# Side-chain swaps in a minibinder against an apolipoprotein D-like protein

The surface covered by the binder was a patchwork of strands, loops and short helical stretches on apolipoprotein D-like isoform X1 from *Bacillus rossius redtenbacheri*. It presented aromatic, aliphatic and positively charged side chains to two helices of a 79-residue minibinder. All structures and binding outcomes described here were computed, and none was measured experimentally.

Target sequence: MDVLKYLIWTMRPQWSLALLATACLCGVDAQIPGIWRCPDYAPQQNFEMNKFAGRWYEVERTFALSEAGSRCASTNYTVVDDGRIVVANEQVNRVTNVKRVLEGEVKYATRAGEAKLTVTYPNVLNLIPYETTYSVLGTDYDSYAVVWSCFNAGIANMQNVWIMTRERVPAANVLQSAYGVLDRLKIAHNYFVKTIQDDCDIVPQYTSTAAPSTAAPSTYSSAAQTQASTTA

Starting binder: DDFFNDEEREDFRQMFQHFLFNQQFQLQDVLDDAQLYLRNGGSEEDLAYLLAAIIRFIVIGAIYLLMFYRFFEEVRRRR

In silico complex, binder last:
Amino acid sequence: MDVLKYLIWTMRPQWSLALLATACLCGVDAQIPGIWRCPDYAPQQNFEMNKFAGRWYEVERTFALSEAGSRCASTNYTVVDDGRIVVANEQVNRVTNVKRVLEGEVKYATRAGEAKLTVTYPNVLNLIPYETTYSVLGTDYDSYAVVWSCFNAGIANMQNVWIMTRERVPAANVLQSAYGVLDRLKIAHNYFVKTIQDDCDIVPQYTSTAAPSTAAPSTYSSAAQTQASTTA
Amino acid sequence: DDFFNDEEREDFRQMFQHFLFNQQFQLQDVLDDAQLYLRNGGSEEDLAYLLAAIIRFIVIGAIYLLMFYRFFEEVRRRR
Repeated sequence: MDVLKYLIWTMRPQWSLALLATACLCGVDAQIPGIWRCPDYAPQQNFEMNKFAGRWYEVERTFALSEAGSRCASTNYTVVDDGRIVVANEQVNRVTNVKRVLEGEVKYATRAGEAKLTVTYPNVLNLIPYETTYSVLGTDYDSYAVVWSCFNAGIANMQNVWIMTRERVPAANVLQSAYGVLDRLKIAHNYFVKTIQDDCDIVPQYTSTAAPSTAAPSTYSSAAQTQASTTA
Repeated sequence: DDFFNDEEREDFRQMFQHFLFNQQFQLQDVLDDAQLYLRNGGSEEDLAYLLAAIIRFIVIGAIYLLMFYRFFEEVRRRR
């Protein structure tokens, strides 16, 4: 009997569980790690995309390490003339103050009127389009929205929750309404992280600069790689 | 040849898409912060930002690799 094989076999389950638990606690996408499969939360009923359209600001969310370098996250939904729905996710890099915009197309995941939406972003590597699905668990269209996503990873799942509002700094009653949606669904929100919404206008057009640089006006490549907190 | 059933294939697809999407943006942060460091002449503050971005890229990558490792072990165990 191979002694090395035996030792590896007997110890691996314990190490795998310890490593998985550590990854879930510290993981960038393990904001609310769950056991087994994604829960089946009922989305907002009679969802009206025309009322949902416009800008939403992220004010609280489950922790994501990938957002640690950004602030001023927001999402804009536009219903274009041909009936397509486009989304623009925006955020500001904390270090460079460069605004990042990630644009995608939104479709109903199942049927119109059900607030389960699929967002498709253009081919990142010209090979595989990125596609994600999320649900609006509750919204009044005018002040708040609670957005949720989940994907399965074998015997675990990874959930994300966003609280979006029409104002960068919402009134307390608006936040309490969003918490009410989460409480009704028994989703704990004491772990939620507040999104920085300070100094979000520091990238006004510097159309008149004190020391103008004439170098490199050729930045139509949309300048930024954009990452947003995807879909909100 | 077909190690995955339909459910496992969908789980892998979602995990892989999330991995590529997030790592692409973390890599872009590293590149942007490196460019700033070089353009500003290598200040200690810009170096700290660059190191933080590199650490994020590595940590997030490691987390996804552990998630993939655990997923494949579970699939293998079911066989």

Each trial applied one or more swaps to the current lead, the best design up to that point, and was judged against it.

## 1. L36P/Y69P

Prolines replaced binder Leu36, which rested on target Thr96 from the first helix, and binder Tyr69, which grazed target Arg12 and Ser16 from the second. Predicted affinity fell sharply, and the starting design was retained. The variant could not be placed reliably on the target. Proline lacks the amide hydrogen that helical hydrogen bonding requires, so either swap may have distorted its helix.

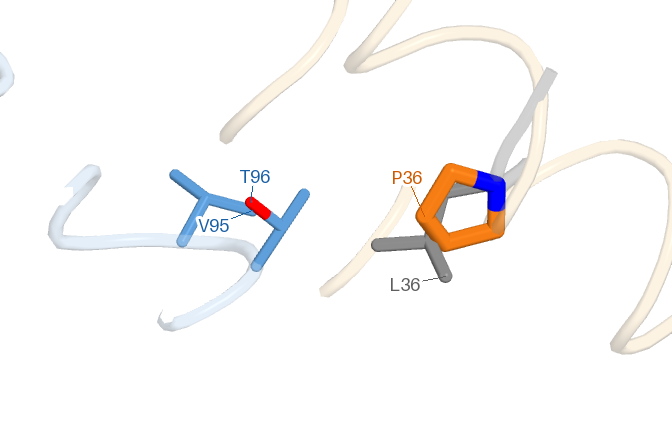
L36P, laid onto the earlier pose, is shown with the old side chain in gray, the new one in orange and target Val95 and Thr96 in blue. The close-ups each come from a single predicted structure, whose polar contacts are dashed; only those that persist from model to model count as bonds in the text.

## 2. Q28D

Binder Gln28, a first-helix residue with no persistent target contact, became aspartate. Predicted binding was essentially unchanged, and the swap was not kept. Asp28 formed a backbone hydrogen bond with target Arg100 but no salt bridge, which may be why the added charge brought no benefit.

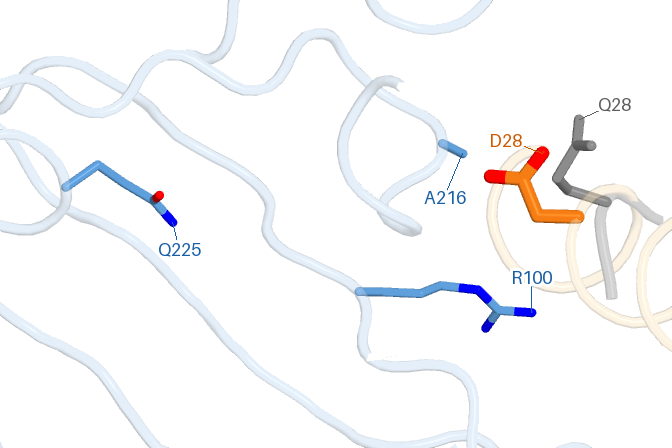
Q28D is shown with target Arg100, Ala216 and Gln225.

## 3. L66R

In the second helix, binder Leu66 lay against target Leu19 and was exchanged for arginine. Predicted affinity rose, making this variant the current lead. In a shifted pose, Arg66 hydrogen-bonded to the backbone of target Cys24, and binder Phe25 met target Ser221. Arginine's long side chain can donate hydrogen bonds to exposed carbonyls, an option that leucine lacks and a plausible source of the gain.

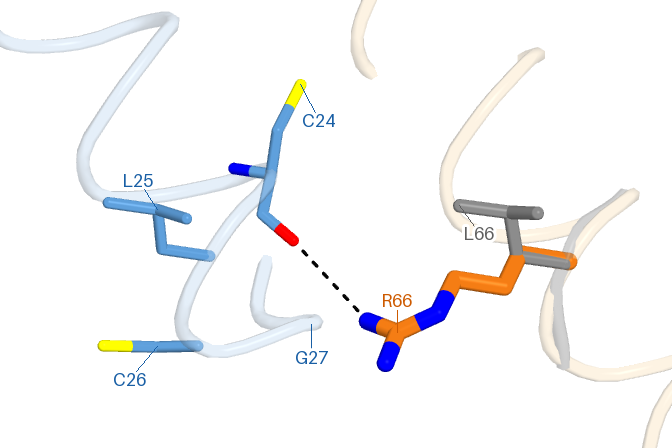
L66R is shown beside target Cys24 through Gly27, with the old binder laid onto the new pose.

## 4. F21N

Asparagine replaced binder Phe21, whose ring projected from the first helix toward target Leu102, Val124 and Tyr130. Predicted binding was weaker, so phenylalanine stayed. Asn21 touched target Tyr130 and Ala228 but neither Leu102 nor Val124. Among other changes, binder His18 lost its hydrogen bond to target Tyr130. A small polar amide probably covered this hydrophobic patch poorly.

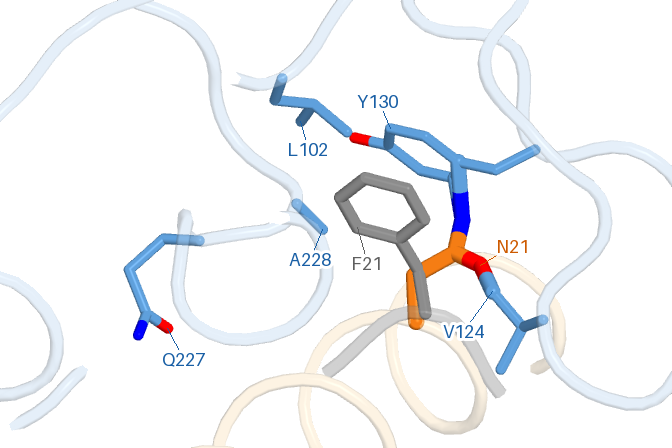
F21N appears among target Leu102, Val124, Tyr130 and Ala228.

## 5. L20W/Y49I/R56G/M67Q

This trial altered both helices. Binder Leu20 had contacted target Leu127 and Ile128, while the binder's Tyr49 and Arg56 lay on target Val95 and Leu65, respectively. Binder Met67 had covered target Phe151, Ala153 and Met158.

The combination was predicted to destabilize the complex severely and was discarded. No dependable binding arrangement emerged. A bulky tryptophan, a helix-weakening glycine or the loss of methionine's nonpolar surface could each have contributed, but their effects could not be separated.

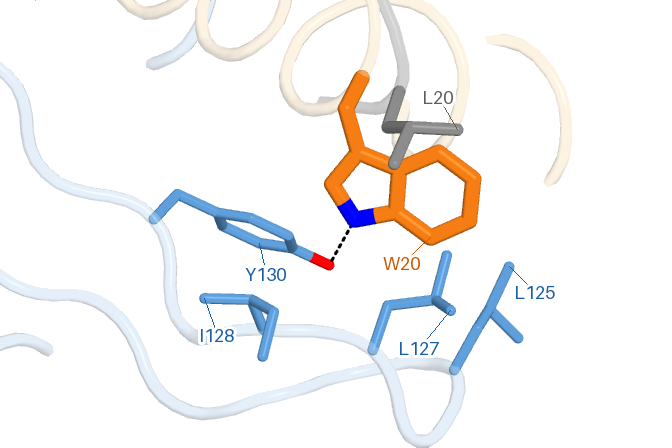
L20W is shown with target Leu125, Leu127, Ile128 and Tyr130.

## 6. E7K/Q14K

Two lysines entered the first helix, replacing binder Glu7, which formed a salt bridge with target Arg37, and binder Gln14, which leaned on target Phe151. Predicted affinity fell steeply, and neither swap was retained.

Lys7 placed a positive charge beside target Arg37, and Lys14 scarcely reached target Phe151. The binder moved, making some new contacts, but its Asp11 lost hold of target Arg37, Asn152 and Gly154. Charge repulsion was a likely cause, although E7K was not tested alone.

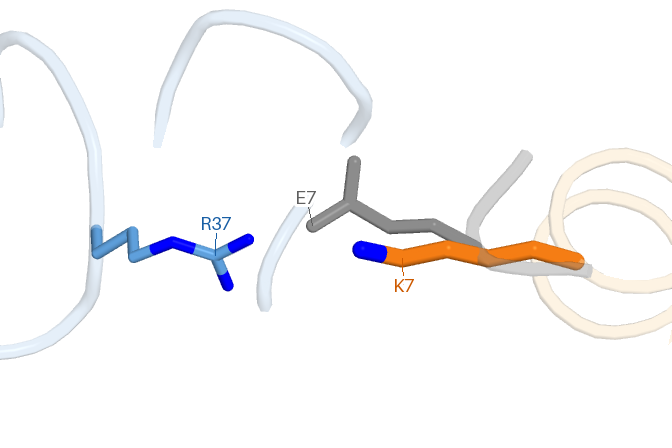
E7K is shown next to target Arg37.

## 7. L36Y

Binder Leu36, in contact with target Val95 and Thr96 in the current lead, became tyrosine. The swap was predicted to stabilize the complex and was carried forward with L66R. Tyr36 kept both partners, perhaps covering their loop more fully with its broad ring. The pose also changed: binder Gln17 gained a hydrogen bond to the backbone of target Glu131, while binder Arg66 lost its bond to target Cys24.

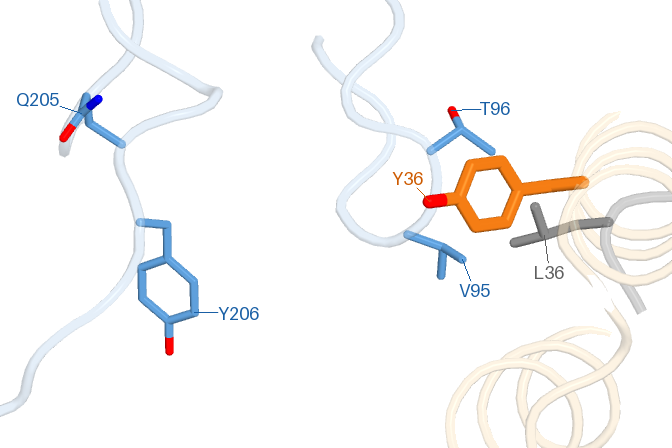
L36Y appears with target Val95, Thr96, Gln205 and Tyr206.

## 8. F25V/D29S/Y36R/R66A

Before these swaps, binder Phe25 brushed target Leu102, and binder Asp29 formed a salt bridge with target Arg100. Binder Tyr36 covered target Val95 and Thr96, and binder Arg66 lay against target Gly27. Predicted binding was much weaker, leaving the current lead in place.

In the shifted binder, Val25 had no lasting partner, and Ser29 and Ala66 only skimmed target Asn93 and Leu19, respectively. Binder Arg36 kept the tyrosine's partners and added a hydrogen bond to the backbone of target Val95. Several losses, including the salt bridge and backbone hydrogen bonds elsewhere, probably outweighed that addition.

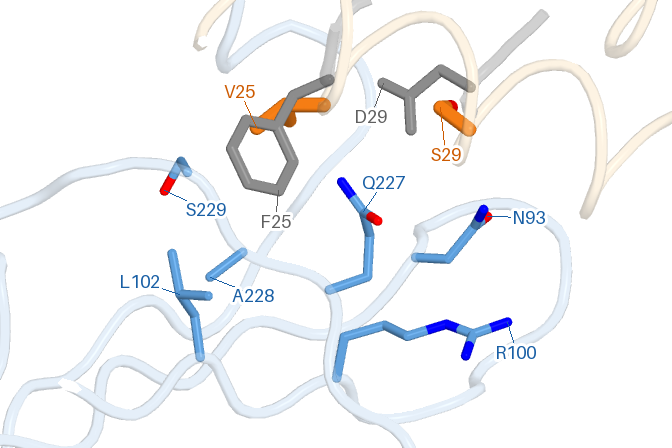
F25V and D29S are shown with target Asn93, Arg100 and Leu102.

## 9. M15Y/H18V

Two residues a turn apart on the first helix changed together. Binder Met15 had rested on target Phe151 and Ala153, while binder His18 touched the same phenylalanine and hydrogen-bonded to target Tyr130. A large fall in predicted affinity followed, and the pair was dropped. With no trustworthy pose, the new contacts were unknown. Valine could not supply histidine's side-chain hydrogen bond, and tyrosine may have been too bulky for methionine's place.

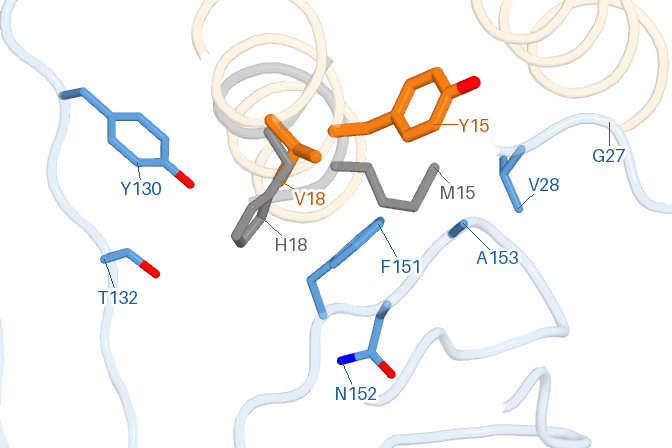
M15Y and H18V are drawn with target Tyr130, Phe151 and Ala153.

## 10. A48W/F71V

On the second helix, binder Ala48, which had no regular target partner, became tryptophan, and binder Phe71, which lay over target Gly154, became valine. Predicted binding weakened, and the variant was set aside.

Trp48 reached target Leu4, and Val71 touched target Ala153 and Gly154. New polar contacts formed as the binder moved, but its Glu7 no longer lay against target Arg37, and its Asp11 lost a hydrogen bond to target Gly154. The rearrangement may have cost more than it supplied.

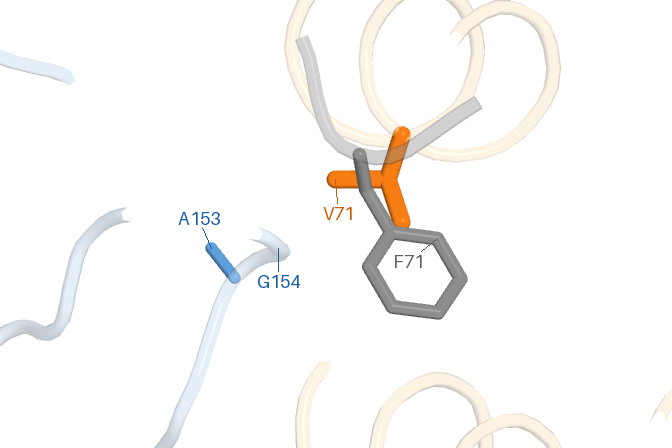
F71V is shown beside target Ala153 and Gly154.

## 11. F21Y

This swap added a hydroxyl to binder Phe21, which now rested on target Tyr130. Predicted affinity fell, and the current lead stood. Tyr21 contacted both target Leu102 and Tyr130 in an altered pose, so the contacts alone did not explain the result. Taken with F21N, it suggested that polar groups were unwelcome in this patch.

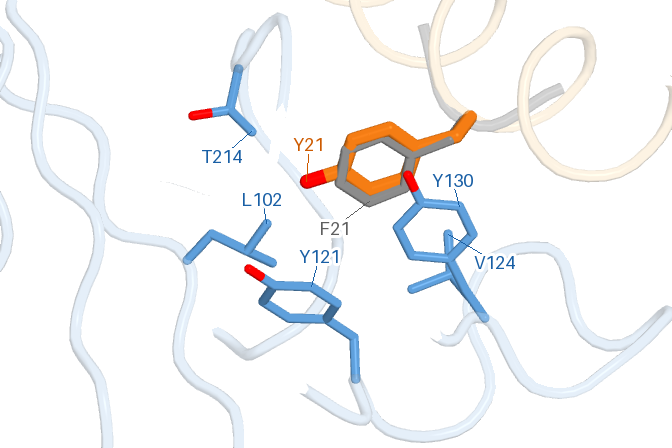
F21Y appears among target Leu102, Tyr121, Val124 and Tyr130.

## 12. N22E/F25Q

Binder Asn22 and Phe25, both on the first helix, made only glancing contact with target Ser66 and Leu102, respectively. With glutamate and glutamine in their places, predicted binding was stronger, and both swaps joined the current lead. The pose shifted, but Glu22 still only grazed target Ser66 and Gln25 found no consistent partner. These contacts offered no clear explanation for the gain.

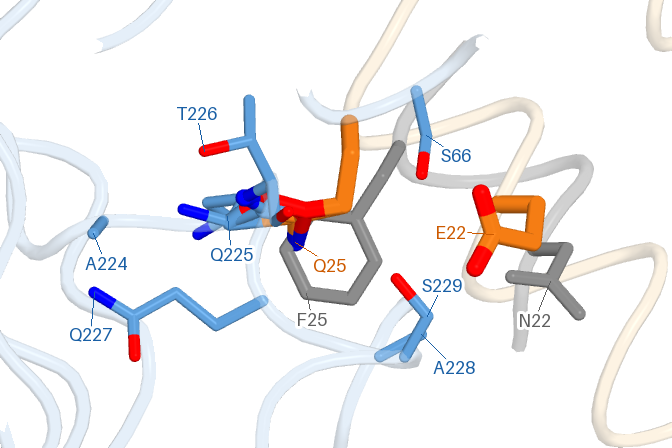
N22E and F25Q are shown with target Ser66 and Ala224 through Ser229.

## 13. D11N

Binder Asp11, early in the first helix, formed a salt bridge with target Arg37, touched target Asn152 and hydrogen-bonded to the backbone of target Gly154. Its replacement by asparagine was predicted to destabilize the complex greatly and was rejected.

Asn11 kept only a faint contact with target Asn152, and binder Glu7 ceased to rest against target Arg37 as the pose changed. Because aspartate and asparagine are nearly the same size, this single swap pointed to the charged carboxylate as an anchor between two target loops.

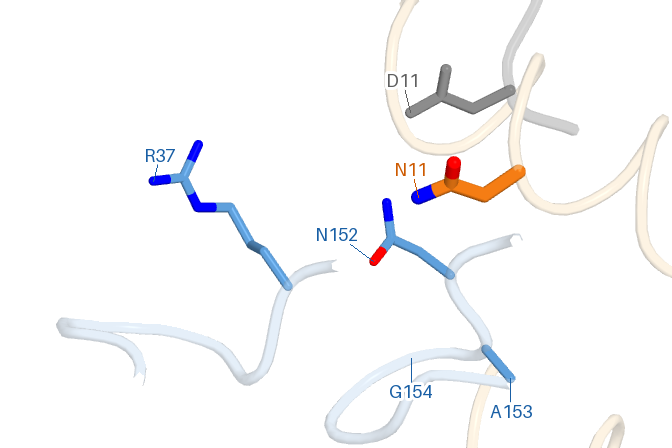
D11N is shown with target Arg37, Asn152, Ala153 and Gly154.

## 14. D33L/A48V/L51V/I63S

Of these four binder positions, only Asp33 on the first helix had engaged the target consistently, hydrogen-bonding to its Asn93 and touching its Val95. The others lay on the second helix. Predicted affinity rose, and all four swaps were adopted.

Leu33 settled on target Val95 and Thr96, and Ser63 hydrogen-bonded to the backbone of target Ala30, while the new valines stayed clear of the interface. In the new pose, binder Ile60 reached target Ala30 and binder Arg66 bonded to the backbone of target Val28, although binder Asp29 lost its salt bridge to target Arg100. Better nonpolar coverage and the backbone bonds may both have helped, but no swap could be credited individually.

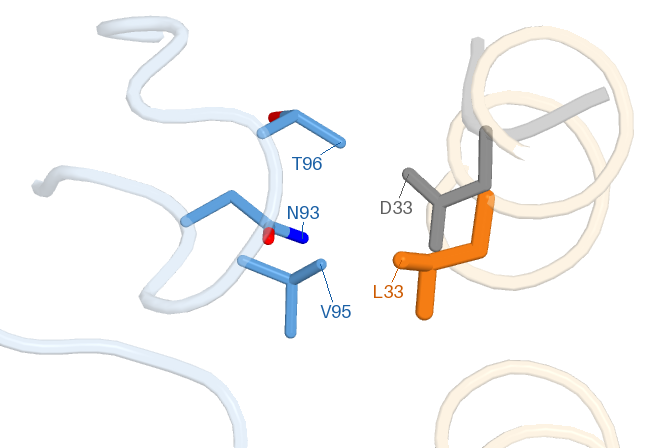
D33L appears beside target Asn93, Val95 and Thr96.

## 15. E74Y

Tyrosine replaced binder Glu74, which lay against target Gly154 and Ile155 from late in the second helix and hydrogen-bonded to the isoleucine's backbone. Predicted affinity held about level, and glutamate was retained. Tyr74 touched both residues without the hydrogen bond, suggesting that the bond mattered little or that the ring compensated.

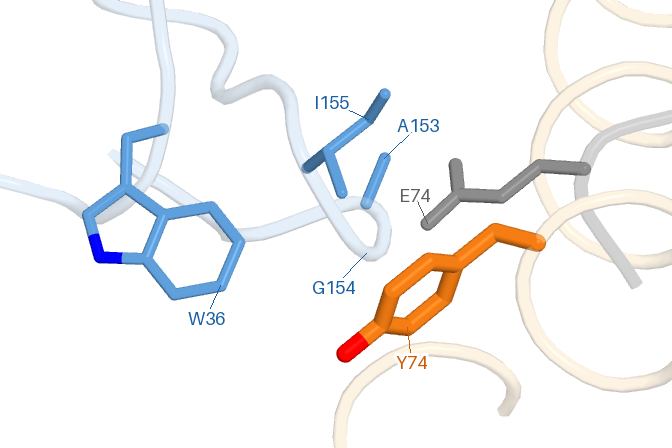
E74Y is drawn with target Trp36, Ala153, Gly154 and Ile155.

## 16. F71L

Binder Phe71, still lying over target Gly154, became leucine. There was no appreciable change in predicted binding, and the swap was not taken up. Leu71 barely reached the glycine, and several contacts changed elsewhere. The aromatic ring therefore seemed dispensable.

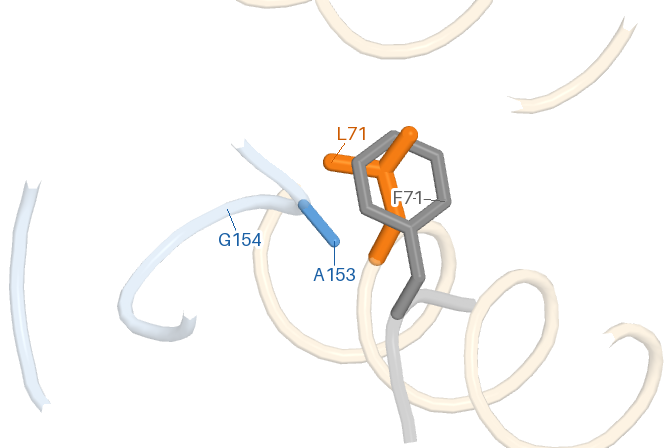
F71L is shown next to target Ala153 and Gly154.

## The resulting design and the target's preferences

The best design came from trial 14 and carried N22E/F25Q/D33L/L36Y/A48V/L51V/I63S/L66R. Its predicted binding was far stronger than that of the starting design, and its interface was modelled with confidence.

Final binder: DDFFNDEEREDFRQMFQHFLFEQQQQLQDVLDLAQYYLRNGGSEEDLVYLVAAIIRFIVIGASYLRMFYRFFEEVRRRR

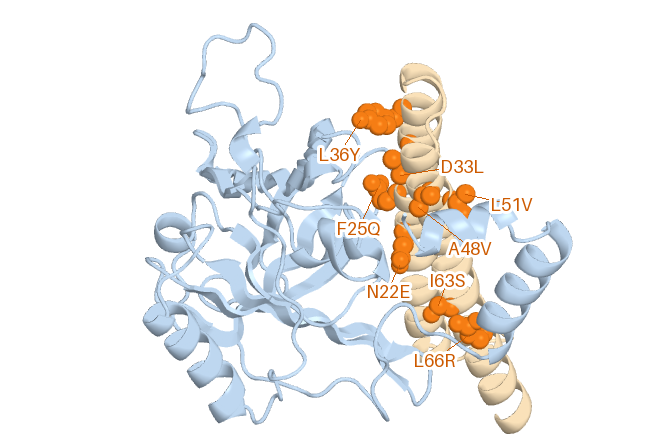
The final complex is shown with the target in pale blue, the binder in pale orange and the side chains that differ from the start as orange spheres.

The predictions favored acidic binder residues facing target Arg37, most clearly Asp11 and probably Glu7. Further along the first helix, they favored Phe21 over asparagine or tyrosine beside target Leu102 and Tyr130. Binder Met15 and His18, around target Phe151, also appeared worth preserving, though they were tested only together.

At target Val95 and Thr96, binder Tyr36 was preferred to leucine, and near the target's N-terminal region, so was the hydrogen-bond donor Arg66. The binder's nonpolar Leu33 and small polar Ser63 were supported only as part of a group, while its positions 71 and 74 tolerated leucine and tyrosine, respectively. The predictions argued against neutralizing binder Asp11 or adding polarity at position 21 and, less directly, against placing positive charge near target Arg37 or proline and glycine within the binder's helices.